The target is a bacterial glycosyltransferase family 2 protein, possibly a single domain of it.

Target sequence: MQHLVSIIMPCYNSENYIEEAIKSVIGQTYENWELIIIDDCSNDNSISIVKKYCMQDKRILFYQNEKNIGTAKTRNKGVEFAKGQYIAFLDSDDIWYKEKLNKQVFF

Starting minibinder sequence: MPRYNLSLTDDGRLKASMSADELDDLLARHRIIVAAIEDAEPDSLTADVYEDGRPAPPSVTAAANRAVREVMAAR

The predicted pose of the binder on its target:
Amino acid sequence: MQHLVSIIMPCYNSENYIEEAIKSVIGQTYENWELIIIDDCSNDNSISIVKKYCMQDKRILFYQNEKNIGTAKTRNKGVEFAKGQYIAFLDSDDIWYKEKLNKQVFF
Amino acid sequence: MPRYNLSLTDDGRLKASMSADELDDLLARHRIIVAAIEDAEPDSLTADVYEDGRPAPPSVTAAANRAVREVMAAR
Repeated sequence: MQHLVSIIMPCYNSENYIEEAIKSVIGQTYENWELIIIDDCSNDNSISIVKKYCMQDKRILFYQNEKNIGTAKTRNKGVEFAKGQYIAFLDSDDIWYKEKLNKQVFF
Repeated sequence: MPRYNLSLTDDGRLKASMSADELDDLLARHRIIVAAIEDAEPDSLTADVYEDGRPAPPSVTAAANRAVREVMAAR
């Protein structure tokens, strides 16, 4: 039985990066994850990109902060929503290789 | 494709988006999200639910919006 990993992804004006970051989570060989994307009041196309993925994958949740509060507080908001036994962090401008979670969950 | 999709808006602006295969799972997640909202007035929040790509039955949409009222009132 795989434990649930909650992946927290803060997002701020990441329209050029966030799709590839999301795809790197979807492509994980470890499948029991949830992706919690917290938008820190973006004003670019980040939100429309994220909404598309939320509609296609029940493991992906989107929430927008009421105001820009900064990356650290945005991560904390995401942890508030986490249901997983394990917490992982992935910035919206970063990419995980496909075995990342498998290697980390079992160590 | 998940069966249910919920969009929560605050005065027409997207606040949260989620999906699930079961309505009970969707509404449970929805209530957690609503409980975390700090600066919205209850009557500015609207939940829209889609089932299999179509607007959900009115009773489902009403349940999602009732959950907003209930969670906000309990605060």

All structures and binding effects described here come from prediction, and none has been measured.

## Variant 1: E38Y

Binder E38, in a loop, forms a salt bridge with target K77 and a backbone hydrogen bond to target E66. Its replacement by tyrosine comes out behind in the prediction, so the starting design remains the parent sequence, the one each variant is built on and compared with.

Y38 loses both interactions and only grazes target K77 and E80. A neutral ring probably offers too little in exchange for the charge pair.

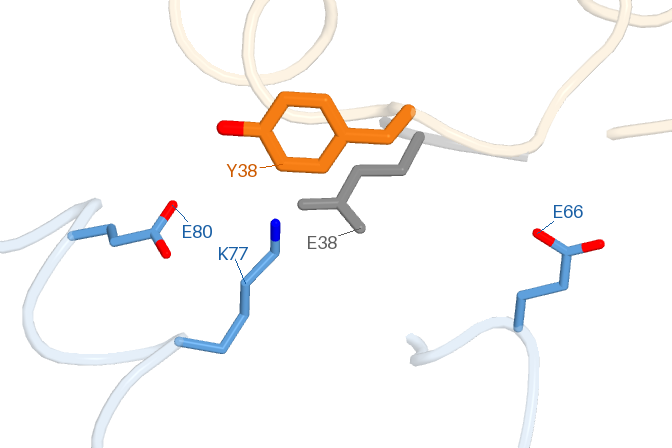
Binder E38Y with target E66, K77 and E80, showing the old side chain in gray, the new one in orange and target residues in blue. Dashes in these pictures mark polar contacts in a single prediction; the text follows the consensus of the predictions, so the two can differ.

## Variant 2: I37K

The neighboring binder loop residue, I37, rests against target Y63. With lysine here, the variant comes out far behind in the prediction and is dropped.

The binder can no longer be placed reliably, so the new contacts are unknown. A flexible, charged side chain is plausibly a poor substitute for a branched hydrocarbon against the tyrosine ring.

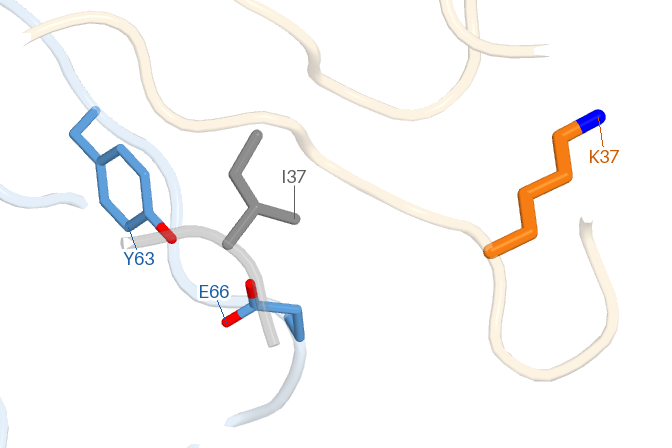
Binder I37K, overlaid on the parent's pose, with target Y63 and E66.

## Variant 3: I33H

From the binder's first helix, I33 reaches a hydrophobic patch made of target L61, Y63 and F81. The prediction puts the histidine variant far behind the parent sequence.

H33 keeps only F81. Binder A16 also loses target Y63, and binder M18 loses target L61, although binder R29 now reaches that leucine. A flat, polar ring seems unable to fill the patch as isoleucine does, loosening the packing around it.

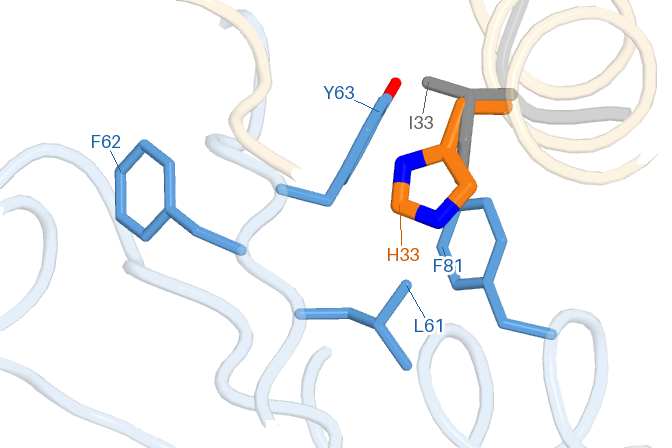
Binder I33H with target L61, F62, Y63 and F81.

## Variant 4: R29Y+I37R+D39H

Binder R29, on the first helix, forms a salt bridge with target E34, hydrogen-bonds to the backbone of target F81 and lies against the like-charged target K83. In the following loop, binder I37 touches target Y63, and binder D39 sits against target E66, another pairing of like charges. Together the substitutions come out far behind in the prediction.

No dependable complex emerges. Losing the salt bridge and again putting a charge at position 37 could both contribute, but the effects cannot be separated.

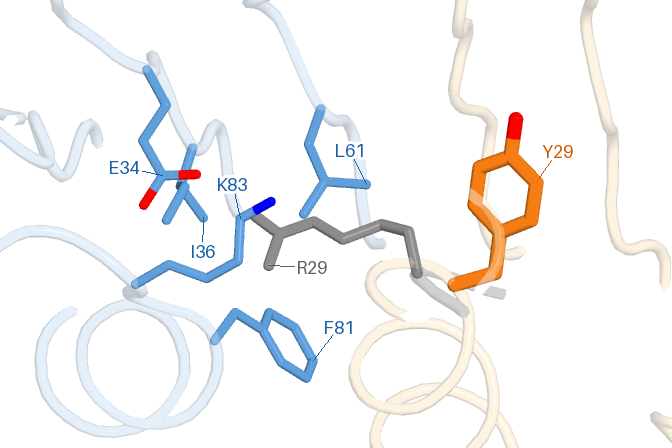
Binder R29Y, overlaid on the parent's pose, with target E34, I36, L61, F81 and K83.

## Variant 5: N5F+K15R+S17M

Binder N5, on the first strand, touches target M55. On the second strand, binder K15 contacts target Y63, forms a salt bridge with target E66 and hydrogen-bonds to the backbone of target Q64. Binder S17 touches target C54 and pairs backbone to backbone with target F62. This variant comes out far ahead in the prediction and becomes the parent sequence.

F5 lies across target K51, C54 and M55, while M17 adds target V50 and K51 to the serine's contacts. R15 gives up the salt bridge but still touches E66 and gains a hydrogen bond to Y63. The strand pairing survives, though binder L14 loses target K51 and binder A16 loses target Y63. Larger nonpolar side chains covering the target helix are a likely source of the gain, but no substitution can be credited individually.

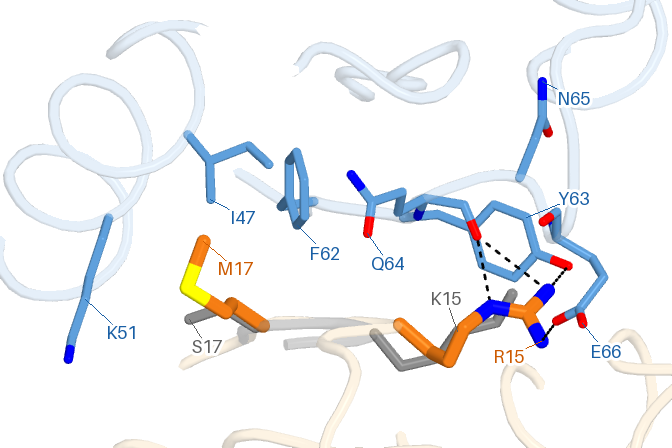
Binder K15R and S17M with target I47, K51, F62, Y63, Q64, N65 and E66.

## Variant 6: A20L

Binder A20, on the second strand, makes only glancing contact with target K58. Leucine leaves the variant far behind in the prediction.

There is no trustworthy model of the complex to inspect. The larger side chain may crowd the end of the paired strand, so light contact need not mean spare room.

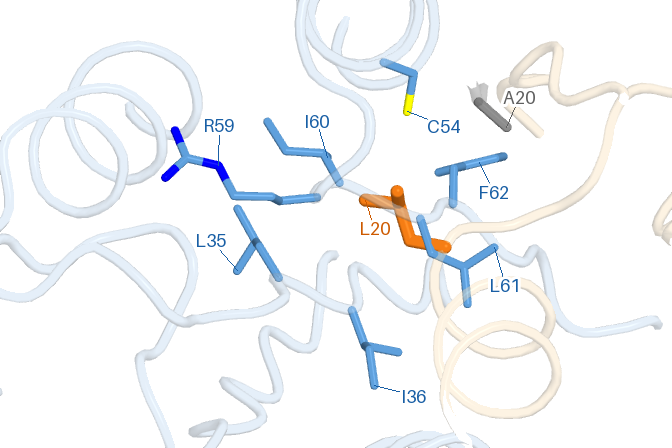
Binder A20L, overlaid on the parent's pose, with target residues including C54, R59, I60, L61 and F62.

## Variant 7: S7E

Binder S7 sits on the first strand and has no consistent contact with the target. In the prediction, the glutamate variant falls far behind.

Its placement on the target is uncertain, and no lost contact explains the result. Glutamate might disturb the binder's sheet or bring charge too close to the nonpolar packing around binder F5 and M17.

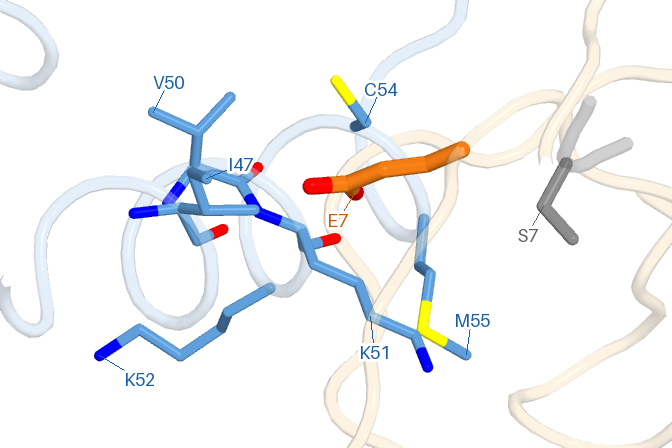
Binder S7E, overlaid on the parent's pose, with target I47, V50, K51, K52, C54 and M55.

## Variant 8: P2N+D10H+R15L

Binder P2, in the N-terminal loop, nestles against target Q56, D57 and K58, while binder D10, on the first strand, has no lasting target contact. Binder R15 hydrogen-bonds to target Y63 and the Q64 backbone and touches target E66. The combination comes out behind in the prediction.

N2 hydrogen-bonds to the Q56 backbone and keeps K58 but loses D57, and H10 gains a hydrogen bond to E66. L15 retains the backbone pairing and the E66 contact while losing arginine's additional bonds to Y63 and Q64. Binder I37 and D39 also come away from the target. The losses apparently outweigh the new bonds, though the responsible substitution is unclear.

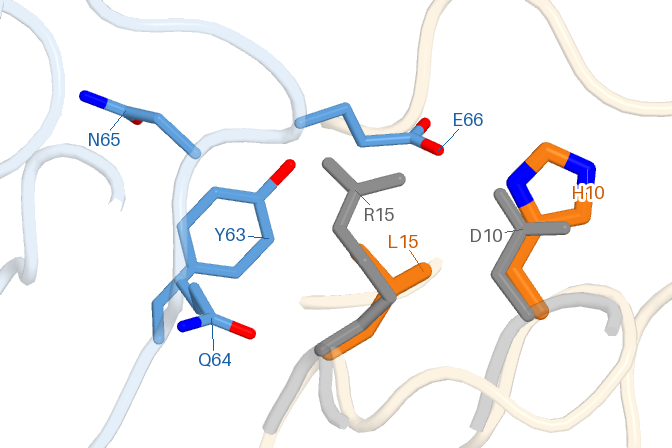
Binder R15L and D10H with target Y63, Q64, N65 and E66.

## Variant 9: A36W

At the end of the binder's first helix, A36 touches target F81, and its backbone hydrogen-bonds to target K77. The tryptophan variant comes out far behind in the prediction.

No well-defined binding arrangement is found. The helix probably approaches the target too closely here to accommodate an indole ring.

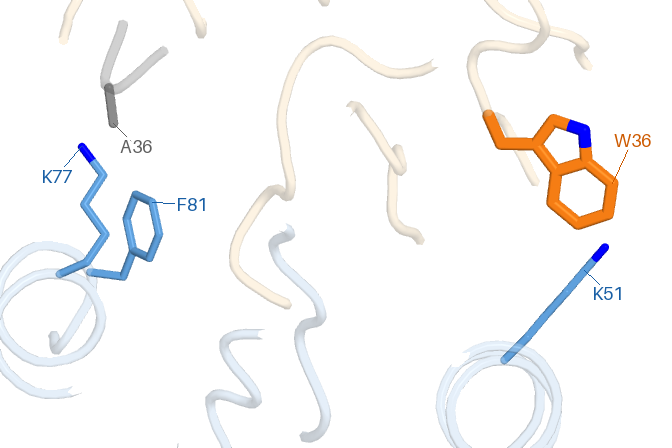
Binder A36W, overlaid on the parent's pose, with target K51, K77 and F81.

## Variant 10: I32V

Binder I32 lies on the first helix without steadily touching the target. Shortening it to valine puts the variant ahead in the prediction, and V32 joins the parent sequence.

Valine makes no steady target contact either, so the contacts do not explain the gain. A smaller side chain may let the helix settle differently.

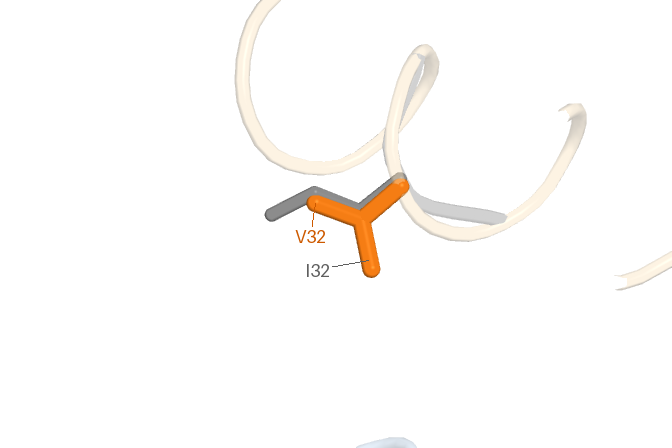
Binder I32V, with no target residue close enough to be drawn.

## Variant 11: A36G

Binder A36 has its methyl group against target F81 and its backbone bonded to target K77. With glycine, the design comes out ahead in the prediction, and this substitution is carried forward too.

G36 keeps the K77 hydrogen bond and gives up the F81 contact, while binder E38 now lies near the like-charged target E80. Neither change is an obvious benefit. Given the tryptophan result, the gain may come from relieved crowding or from a backbone shape that glycine adopts more easily at a helix end.

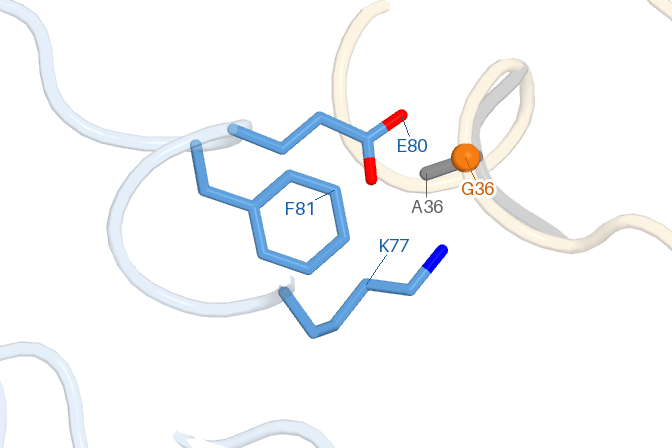
Binder A36G with target K77, E80 and F81.

## Variant 12: R15K

Binder R15 hydrogen-bonds to target Y63 and the Q64 backbone and lies against target E66. Restoring lysine comes out about level in the prediction, and the parent sequence keeps arginine.

K15 preserves the Q64 bonds, touches Y63 without a hydrogen bond and regains the E66 salt bridge. Either long, basic side chain seems to serve, which suggests that the gain in variant 5 owes more to N5F, S17M or both.

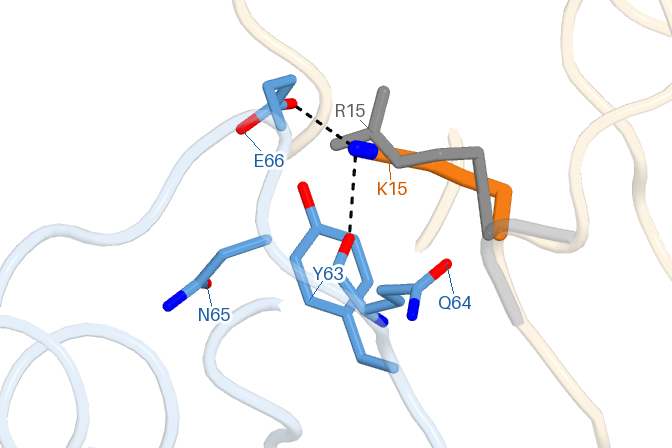
Binder R15K with target Y63, Q64, N65 and E66.

## Variant 13: P2F+L14F+V32L

Binder P2 contacts target Q56, D57 and K58, binder L14 on the second strand rests on target F62, and binder V32 now just brushes target F81. Enlarging all of them sends the variant far behind in the prediction.

On the target, F2 touches M55 and K58, F14 reaches K51, F62 and Q64, and L32 meets F81 and K83. Binder A16 and M17 pick up target Y63 and M55, respectively. However, binder F5 loses target K51, M17 loses target C54, and binder S19 loses its hydrogen bond to the C54 backbone. Binder D10 also approaches the like-charged target E66. The combined bulk seems to displace useful contacts as it adds new ones.

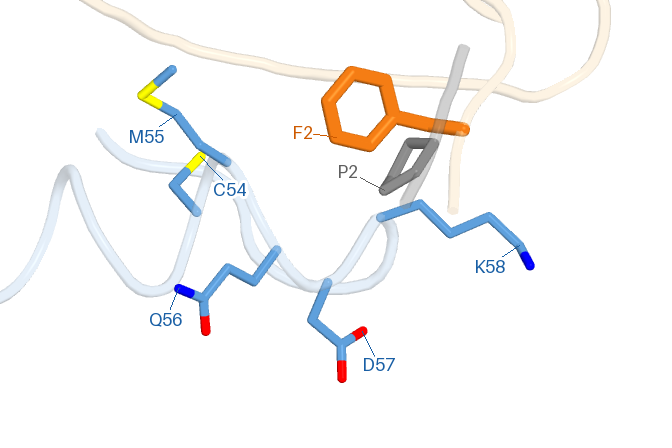
Binder P2F with target C54, M55, Q56, D57 and K58.

## Variant 14: P2H

This substitution changes only binder P2, which sits against target Q56, D57 and K58. Histidine comes out behind in the prediction.

H2 hydrogen-bonds to the Q56 and K58 backbones and still touches D57 and K58, so the contacts alone do not account for the loss. Proline's rigidity may help shape the binder's N-terminus, which would also fit the variants carrying asparagine and phenylalanine here.

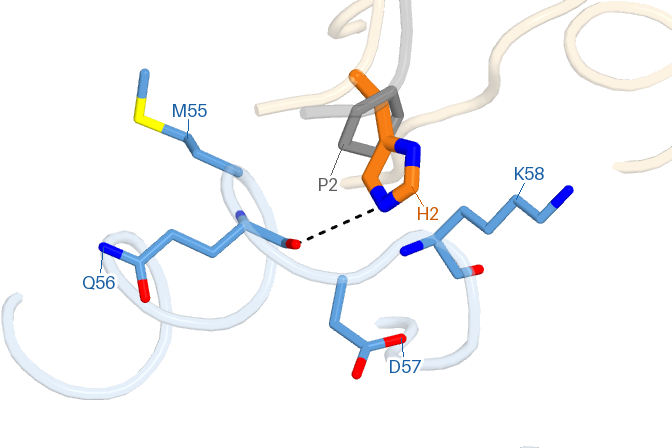
Binder P2H with target M55, Q56, D57 and K58.

## Variant 15: R13K+L14M+R29S

On the second strand, binder R13 skims target C41, Q64 and E66, and binder L14 contacts target F62. Binder R29 forms its salt bridge with target E34, touches target L61 and lies near target K83. The prediction places this variant far behind the parent sequence.

The binding geometry is too uncertain to assign contacts. Serine cannot replace the salt bridge, making R29S a plausible cause, but position 29 is never changed alone.

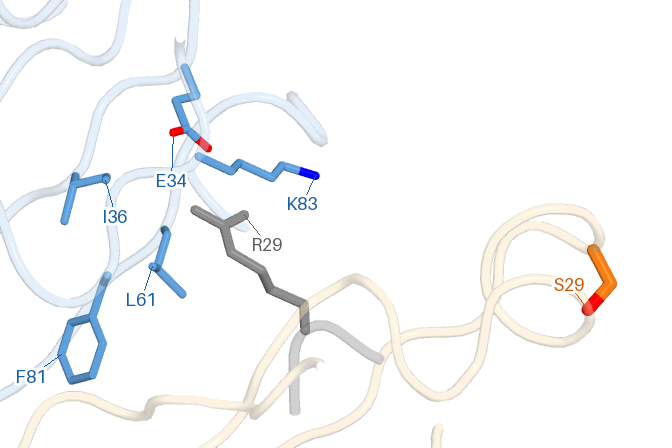
Binder R29S, overlaid on the parent's pose, with target E34, I36, L61, F81 and K83.

## Variant 16: G36L

Binder G36 engages the target through its backbone hydrogen bond to K77. With leucine in its place, the variant comes out far behind in the prediction.

L36 touches target F81 but loses the hydrogen bond. As suspected for tryptophan, a bulky side chain probably holds the helix end away from the target.

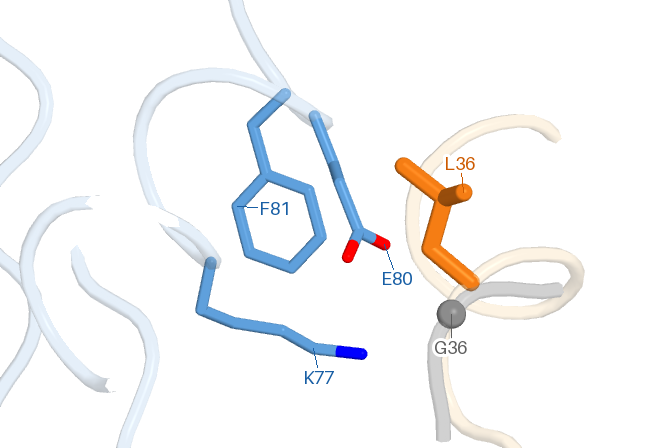
Binder G36L with target K77, E80 and F81.

## What the predictions favor

The best design overall is variant 11, which carries N5F+K15R+S17M+I32V+A36G. It comes out far ahead of the starting design in the prediction, with a confidently modelled interface.

Final minibinder sequence: MPRYFLSLTDDGRLRAMMSADELDDLLARHRVIVAGIEDAEPDSLTADVYEDGRPAPPSVTAAANRAVREVMAAR

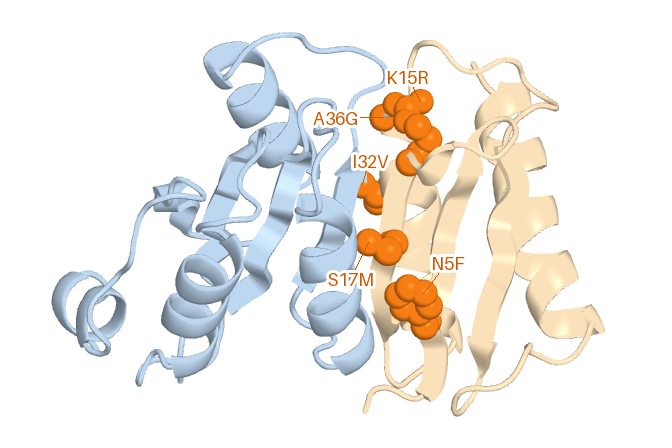
The final complex, with the target in pale blue, the binder in pale orange and side chains that differ from the start as orange spheres.

The predictions favor a binder strand that pairs, through positions 15 and 17, with the backbone of target Q64 and F62, while binder S19 bonds to the backbone of target C54. Position 15 suits arginine or lysine near target Y63 and E66. Large nonpolar residues, as in binder F5 and M17, appear to suit the target helix at K51, C54 and M55, although they are only introduced together.

Around target L61, Y63 and F81, the predictions favor isoleucine at binder positions 33 and 37. They also favor little bulk nearby, with valine over isoleucine at 32 and glycine at 36, where the backbone bonds to target K77. At the edges, binder P2 and E38 fare better than their tested replacements. Binder R29 and D21 form salt bridges with target E34 and K58, though their individual value is untested.

The changes to avoid, by these predictions, are polar or charged residues at binder positions 33 and 37, bulk at 20 and 36, and glutamate at 7. Extra contacts are no guarantee of better predicted binding, particularly when they come at the cost of existing packing or a backbone hydrogen bond.